Side-chain substitutions in a nanobody modelled against a Herpetosiphon PD-(D/E)XK nuclease superfamily protein

The target is a PD-(D/E)XK nuclease superfamily protein from Herpetosiphon, possibly a single domain of it.

Target sequence: MSRNTTSGQILESLVEPVLTKNGYVFSAQPIVGQSISGGKHKLDVLITSIATPTMFIPLSLKWQEVSGSAQEKVPFEVIKLIHLVRNNPQLYPYALIVLGGEGWSSIKEFYLKNSLSTYIVDSHLVKIISLDAFITLANRKQI

Starting nanobody, numbered sequentially along the chain: QVQLQESGGGLVQPGGSLRLSCAASGTIVSKKIMGWYRQAPGKERELVASIFENGKTKYAESVEGRFTISRDNVKNTLYLQMNSLKPEDTAMYYCRDVLGSSWGQGTQVTVSS

The two are predicted to dock like this:
Amino acid sequence: MSRNTTSGQILESLVEPVLTKNGYVFSAQPIVGQSISGGKHKLDVLITSIATPTMFIPLSLKWQEVSGSAQEKVPFEVIKLIHLVRNNPQLYPYALIVLGGEGWSSIKEFYLKNSLSTYIVDSHLVKIISLDAFITLANRKQI
Amino acid sequence: QVQLQESGGGLVQPGGSLRLSCAASGTIVSKKIMGWYRQAPGKERELVASIFENGKTKYAESVEGRFTISRDNVKNTLYLQMNSLKPEDTAMYYCRDVLGSSWGQGTQVTVSS
């Protein structure tokens, strides 16, 4: 038996239930405008801030069970989310990228240490965290 | 093309009530995060109430317990029931897809003795 897990399955089976359990209100797969590349910018989840219930936290899940292209897509996702947050600062205080799955190289640690901040202007607006860290923050109501 | 038309504003005494309406076309209000915003003179627009696709609502602290957002999915219409109105609620009120890009004309609410 082989386990195939997609980001959509993890969103439905883990991320959304953890948010619900902890009293977060969220919208799944909302279109938040136009992306840098044209076309619609669809997020994985948009989470209501508990501290400021009129603001929202964009969330993107990057899931990789085996080595693949998700690792290379993280910097562009950061840029897309910076664009979203910068253009709507009253709505979004910051955005999250959540990394999960077993297929990451040492580049996962590079991302989790906020190392993109030395290469990308305003990367502090996008926080890159592990799935375990996301679950911990949600359980503590600290998203 | 999305069109949102606000109505129901007016002049009211403190402690009074108003019900705002927002008729929508070109979007389905039950499939969006819809919100009411207000803007007082010299201030930035602020979101005061939102209703999510699943019907859950959130409110700014300043209006919690006094304002109620709702929708009629058949009429594709958003509402804001405003009770116990205070002079500081005086503002132009706008409905909007929270994630959208356009603003309508709004409806004026004035609370004055």

All structures and binding effects described here are computed, and only experiments could confirm them.

The first step, K58S in CDR2 of the nanobody, is favored by the calculation. The original lysine lies against target residues V25, T48 and P53, whereas the short serine only grazes T48 and P53. Nearby, nanobody F52 adds target S27 to its contacts with V25, F26 and F56. A long, charged side chain may be a poor match for this largely nonpolar spot, and removing it may let the loop settle more comfortably. K58S is retained, and this design becomes the template, the best so far, on which further substitutions are made.

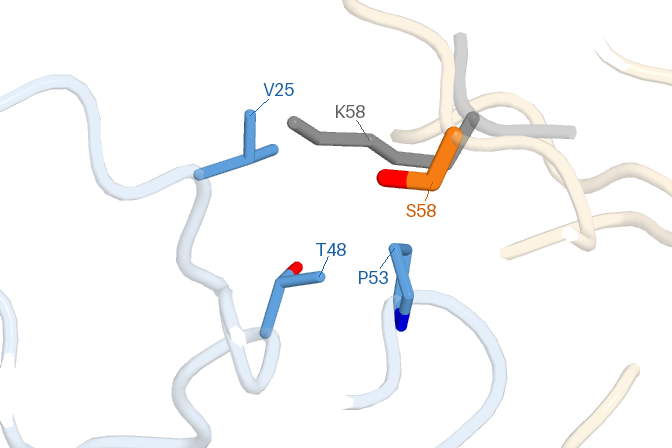
K58S beside target V25, T48 and P53, with the old side chain in gray, the new one in orange and target residues in blue. Throughout, dashed lines are the polar contacts of just the one model drawn; the text follows the consensus of the predictions, so the two can differ.

The calculation disfavors the next substitution, E53D, also in CDR2. Glutamate forms a hydrogen bond with S27 on a target strand, and aspartate forms one too, so the contacts do not explain the difference. Being one methylene shorter, aspartate may reach its partner with less comfortable geometry. The template keeps E53.

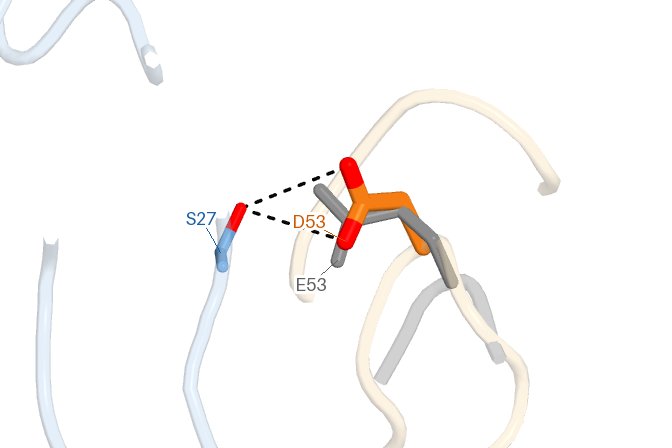
E53D shown with target S27.

V98I, in CDR3, leaves the calculated result essentially unchanged. Valine rests against target F56, and isoleucine keeps that contact while extending to target L91. Both side chains are branched and hydrophobic, as suits these partners, but the added contact brings no clear benefit in this setting. The template stays as it is.

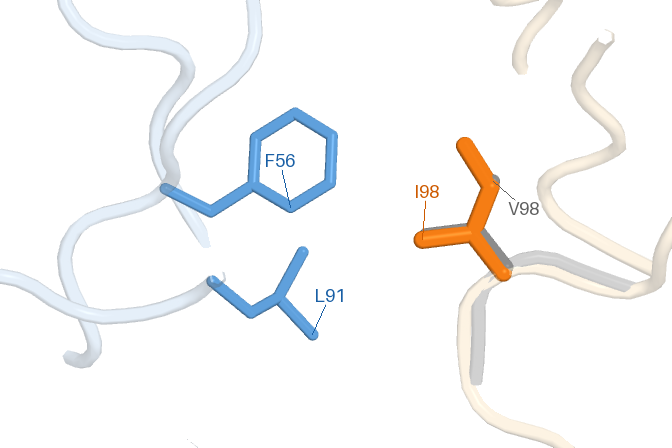
V98I shown with target F56 and L91.

The combination S50Y/Y59W/L99Y is strongly disfavored. In the template, S50 and Y59 of CDR2 are peripheral, the former brushing target F56 and the latter target P53 and T54, while L99 of CDR3 sits against target V32 and L46. With larger aromatic residues at all three positions, the complex can no longer be modelled with confidence. Crowding is plausible, but this step cannot show which substitution is responsible, and none is kept.

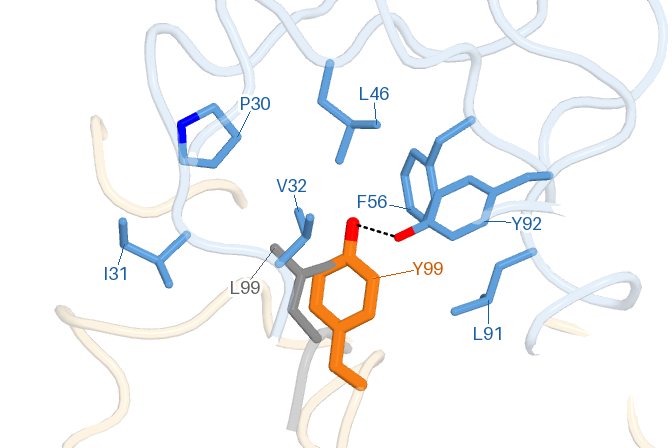
L99Y shown with target P30, I31, V32, L46, F56, L91 and Y92.

Made alone, L99F is also heavily disfavored by the calculation. The leucine fits against the aliphatic side chains of target V32 and L46, and the phenylalanine variant has no reliable binding mode from which to read new contacts. Since both residues are hydrophobic, the difficulty probably concerns shape: a rigid ring may not fit while the rest of the interface is arranged as in this template. L99 is retained.

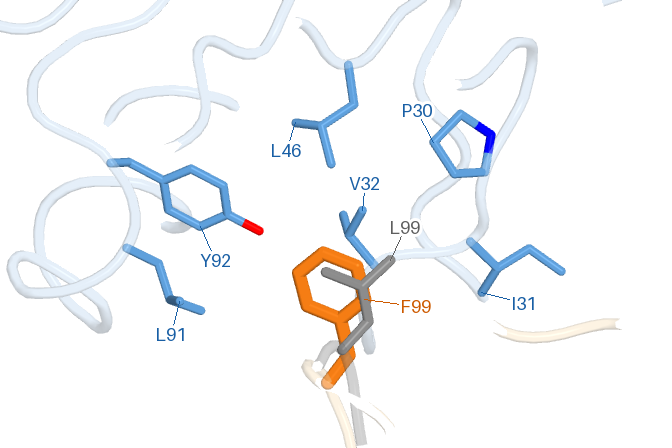
L99F shown with target P30, I31, V32, L46, L91 and Y92.

The next step introduces F52I/E53L/Y59M into CDR2, and the calculation disfavors it by a wide margin. It replaces the ring that covers target V25, F26, S27 and F56, removes the carboxylate that bonds to S27, and alters the peripheral tyrosine. No dependable placement of the nanobody results. Leucine cannot make the side-chain hydrogen bond of E53, which may contribute, although the effects of the three substitutions cannot be separated. The template is unchanged.

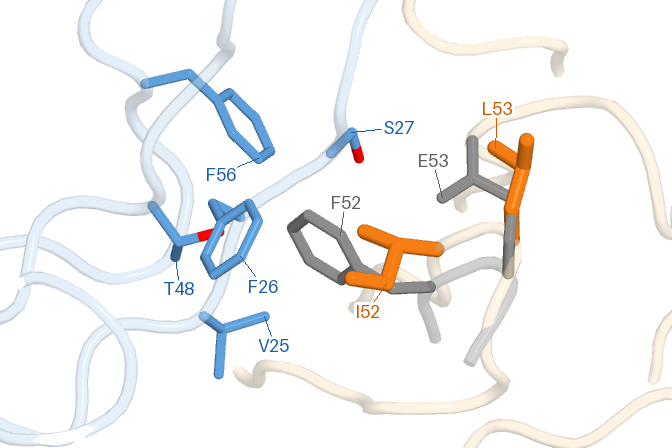
F52I and E53L shown with target V25, F26, S27, T48 and F56.

S50I/Y59G/V98L is strongly disfavored as well. Nanobody S50 and V98 both face target F56, the serine marginally and the valine closely, and the variant leaves the binding orientation uncertain. Enlarging both residues could overfill the space around that ring, while glycine at position 59 could make the backbone more flexible. Neither possibility is tested separately, and the combination is discarded.

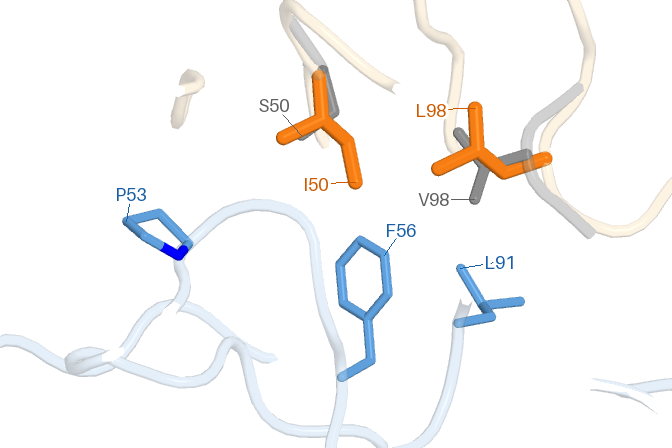
V98L and S50I, with the variant overlaid on the earlier design's pose, beside target P53, F56 and L91.

With F52Q, the calculation returns a less favorable design that binds in a different orientation. Phenylalanine lies across target V25, F26, S27 and F56. Glutamine retains only S27 of these and forms a hydrogen bond to the backbone of target A28. The new polar contact apparently does not compensate for leaving the hydrophobic patch, which suggests that a nonpolar residue at position 52 helps to locate the nanobody. The template keeps F52.

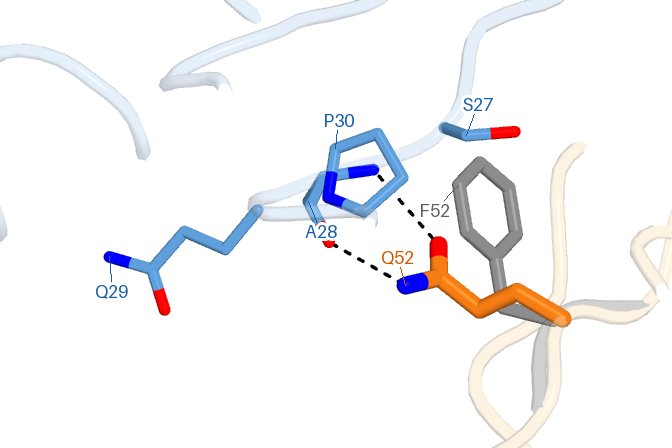
F52Q, with the old binder overlaid on the new pose, beside target S27, A28, Q29 and P30.

On its own, L99Y is sharply disfavored. The leucine's contacts with target V32 and L46 give way to a model too uncertain to interpret. Tyrosine brings the bulk of phenylalanine together with a hydroxyl group that is costly to bury among aliphatic residues. This substitution would have been enough to account for the earlier S50Y/Y59W/L99Y result, although that does not clear the other two. It is not carried forward.

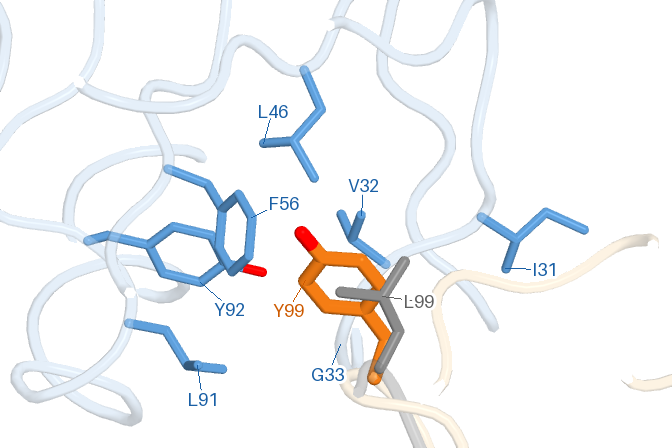
L99Y shown with target I31, V32, G33, L46, F56, L91 and Y92.

The calculation strongly disfavors K56F in the nanobody's CDR2. The lysine rests against target V25, presumably through its hydrocarbon stem, which would leave the charged tip free to face water. Phenylalanine might seem a natural partner for valine, yet the variant yields no trustworthy complex. The contacts offer no clear reason, though a rigid ring may be unable to follow the same path as a flexible chain. K56 stays.

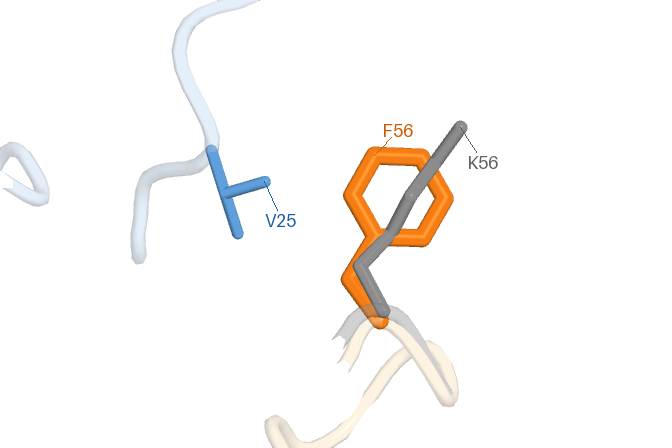
Nanobody K56F shown with target V25.

F52I/E53L/S58I is likewise far less favored than the template. The ring at position 52 and the hydrogen bond from E53 to target S27 are again removed, and the small serine near target T48 and P53 becomes a bulkier, branched residue. The nanobody cannot be placed reliably. The shared F52I/E53L pair is a reasonable suspect for both this result and the earlier one, but it is never examined alone. None of these substitutions is adopted.

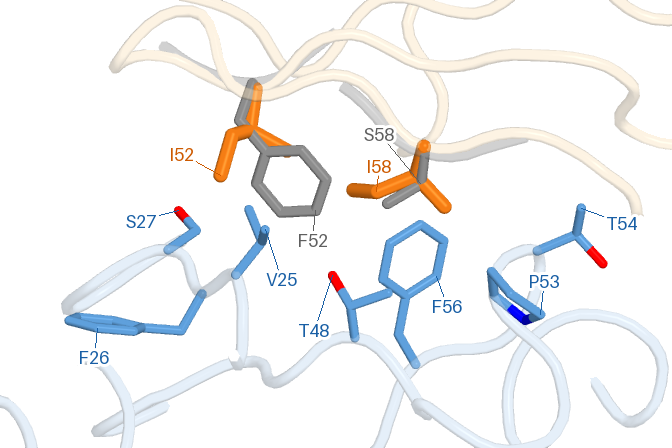
F52I and S58I, with the variant overlaid on the earlier design's pose, beside target V25, F26, S27, T48, P53, T54 and F56.

The single substitution F52E is strongly disfavored by the calculation. It exchanges the ring lying on target V25, F26, S27 and F56 for a carboxylate, and no well-defined binding mode remains. Burying a charge against a mostly nonpolar surface is generally expensive, which would explain why glutamate fares even worse than the similarly sized but neutral glutamine. The template is again retained.

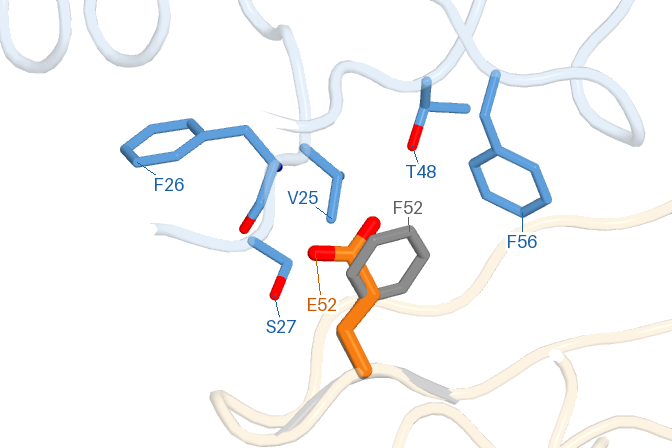
F52E, with the variant overlaid on the earlier design's pose, beside target V25, F26, S27, T48 and F56.

L99I is disfavored, though less severely than the aromatic substitutions tried so far at this position. Leucine touches both V32 and L46 of the target, while isoleucine keeps only V32. The two residues have the same composition, but isoleucine branches closer to the backbone and seems less able to extend toward L46. Hydrophobicity alone therefore appears insufficient here, and the template keeps its leucine.

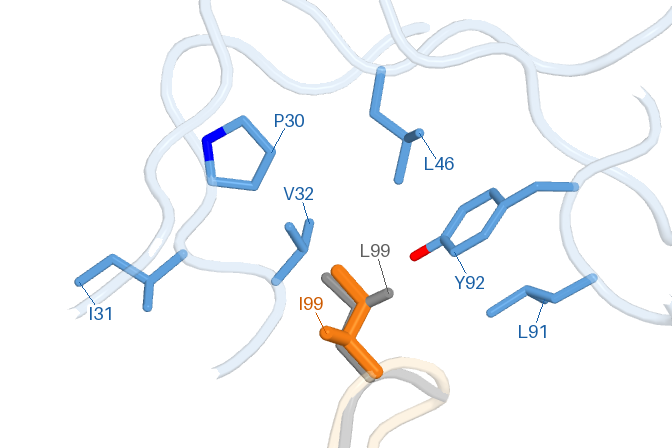
L99I shown with target P30, I31, V32, L46, L91 and Y92.

For F52K/S58Q/Y59R, the calculation is strongly unfavorable. Long polar or charged side chains replace the ring on the target's V25 and F26 patch and the two residues that skim target P53, and the resulting complex is poorly determined. The outcome agrees with the other polar substitutions at position 52, although the changes at 58 and 59 may also contribute. All three are dropped.

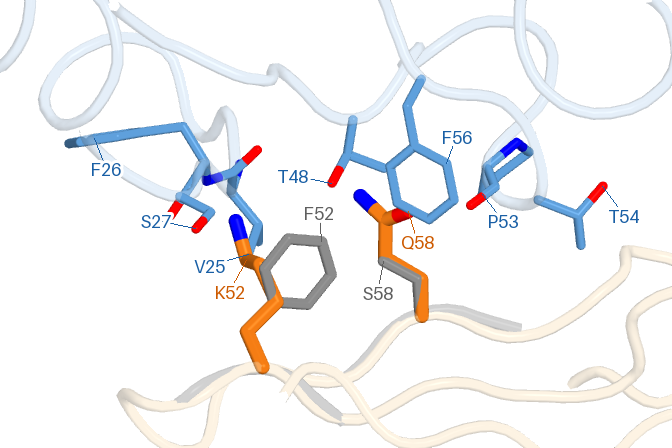
F52K and S58Q, with the variant overlaid on the earlier design's pose, beside target V25, F26, S27, T48, P53, T54 and F56.

Y59I is neither favored nor disfavored to any clear degree. Tyrosine makes only glancing contact with the target loop at P53 and T54, and isoleucine just brushes P53. Position 59 thus seems to contribute little directly, so the losses in earlier combinations probably do not stem from removing the tyrosine as such. With nothing gained, the template keeps Y59.

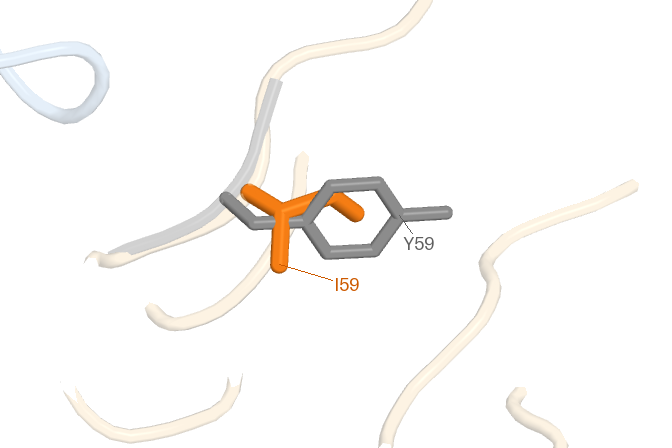
Y59I, with no target residue close enough to be drawn.

The combination S50V/F52L/L99F is strongly favored by the calculation. Nanobody V50 packs against target F56, which the serine only brushed. L52 keeps target V25 and F26 but gives up S27 and F56, and F99 preserves the contacts with target V32 and L46 while adding L91. Elsewhere, nanobody N54 gains a hydrogen bond to the backbone of target F26, and nanobody L47 and V98 lose their packing against target F56.

The contrast with L99F alone is instructive, because the same ring that was heavily disfavored is now part of a much better design. One interpretation is that the smaller residue at 52 and the larger one at 50 reseat CDR2 on the target, allowing CDR3 to present phenylalanine at a suitable angle. Neither S50V nor F52L is tested alone, so the gain belongs to the set. All three substitutions enter the template.

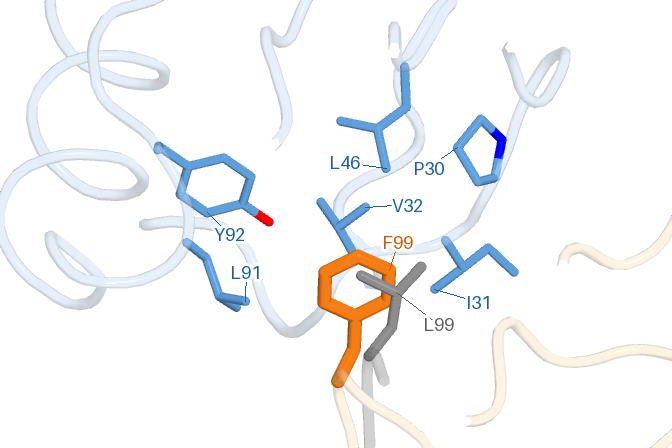
L99F shown with target P30, I31, V32, L46, L91 and Y92.

Repeated on this new template, V98I is favored. The valine now touches target L91 rather than F56, and isoleucine shifts the contact back to F56. With nanobody F99 already covering L91, the extra carbon may be useful in restoring packing that the previous step gave up. A substitution that was neutral earlier thus helps in altered surroundings, and it is retained.

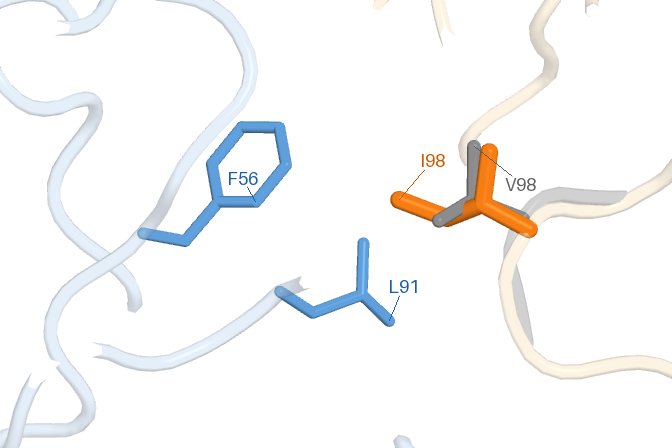
V98I shown with target F56 and L91.

The best design overall carries S50V/F52L/K58S/V98I/L99F. The calculation favors it strongly over the starting nanobody, and its interface is modelled with confidence.

Final sequence: QVQLQESGGGLVQPGGSLRLSCAASGTIVSKKIMGWYRQAPGKERELVAVILENGKTSYAESVEGRFTISRDNVKNTLYLQMNSLKPEDTAMYYCRDIFGSSWGQGTQVTVSS

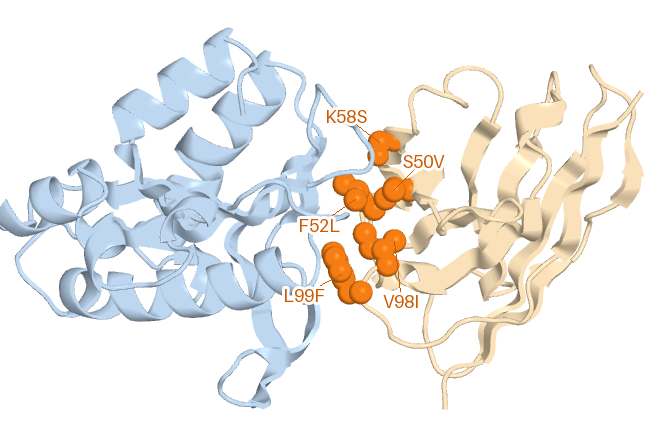
The whole final complex, with the target in pale blue, the nanobody in pale orange and the side chains that differ from the start as orange spheres.

Taken together, the predictions favor a binder that covers the target's hydrophobic strand residues with closely fitted nonpolar side chains. Nanobody L52 lies on target V25 and F26, V50 and I98 meet target F56, and F99 spans target V32, L46 and L91. These positions appear to depend on one another, since phenylalanine at 99 and isoleucine at 98 are favored only in designs that also carry V50 and L52.

Around this core, the favored design makes hydrogen bonds from nanobody E53 to target S27, from N54 to the backbone of target F26, and from the small S58 to the backbone of target P53. Nanobody K56 rests on target V25. In the framework, E44 bonds to target Q90 and L47 touches target T54, although neither position is varied here. Position 59 seems to have little direct role.

The predictions argue against polar or charged residues at 52, shortening E53 to aspartate, phenylalanine at 56 and the original lysine at 58. At 99, they disfavor isoleucine, tyrosine and phenylalanine when CDR2 still carries S50 and F52. What this target appears to reward is hydrophobic packing of the right shape across both loops, with the neighboring hydrogen bonds preserved.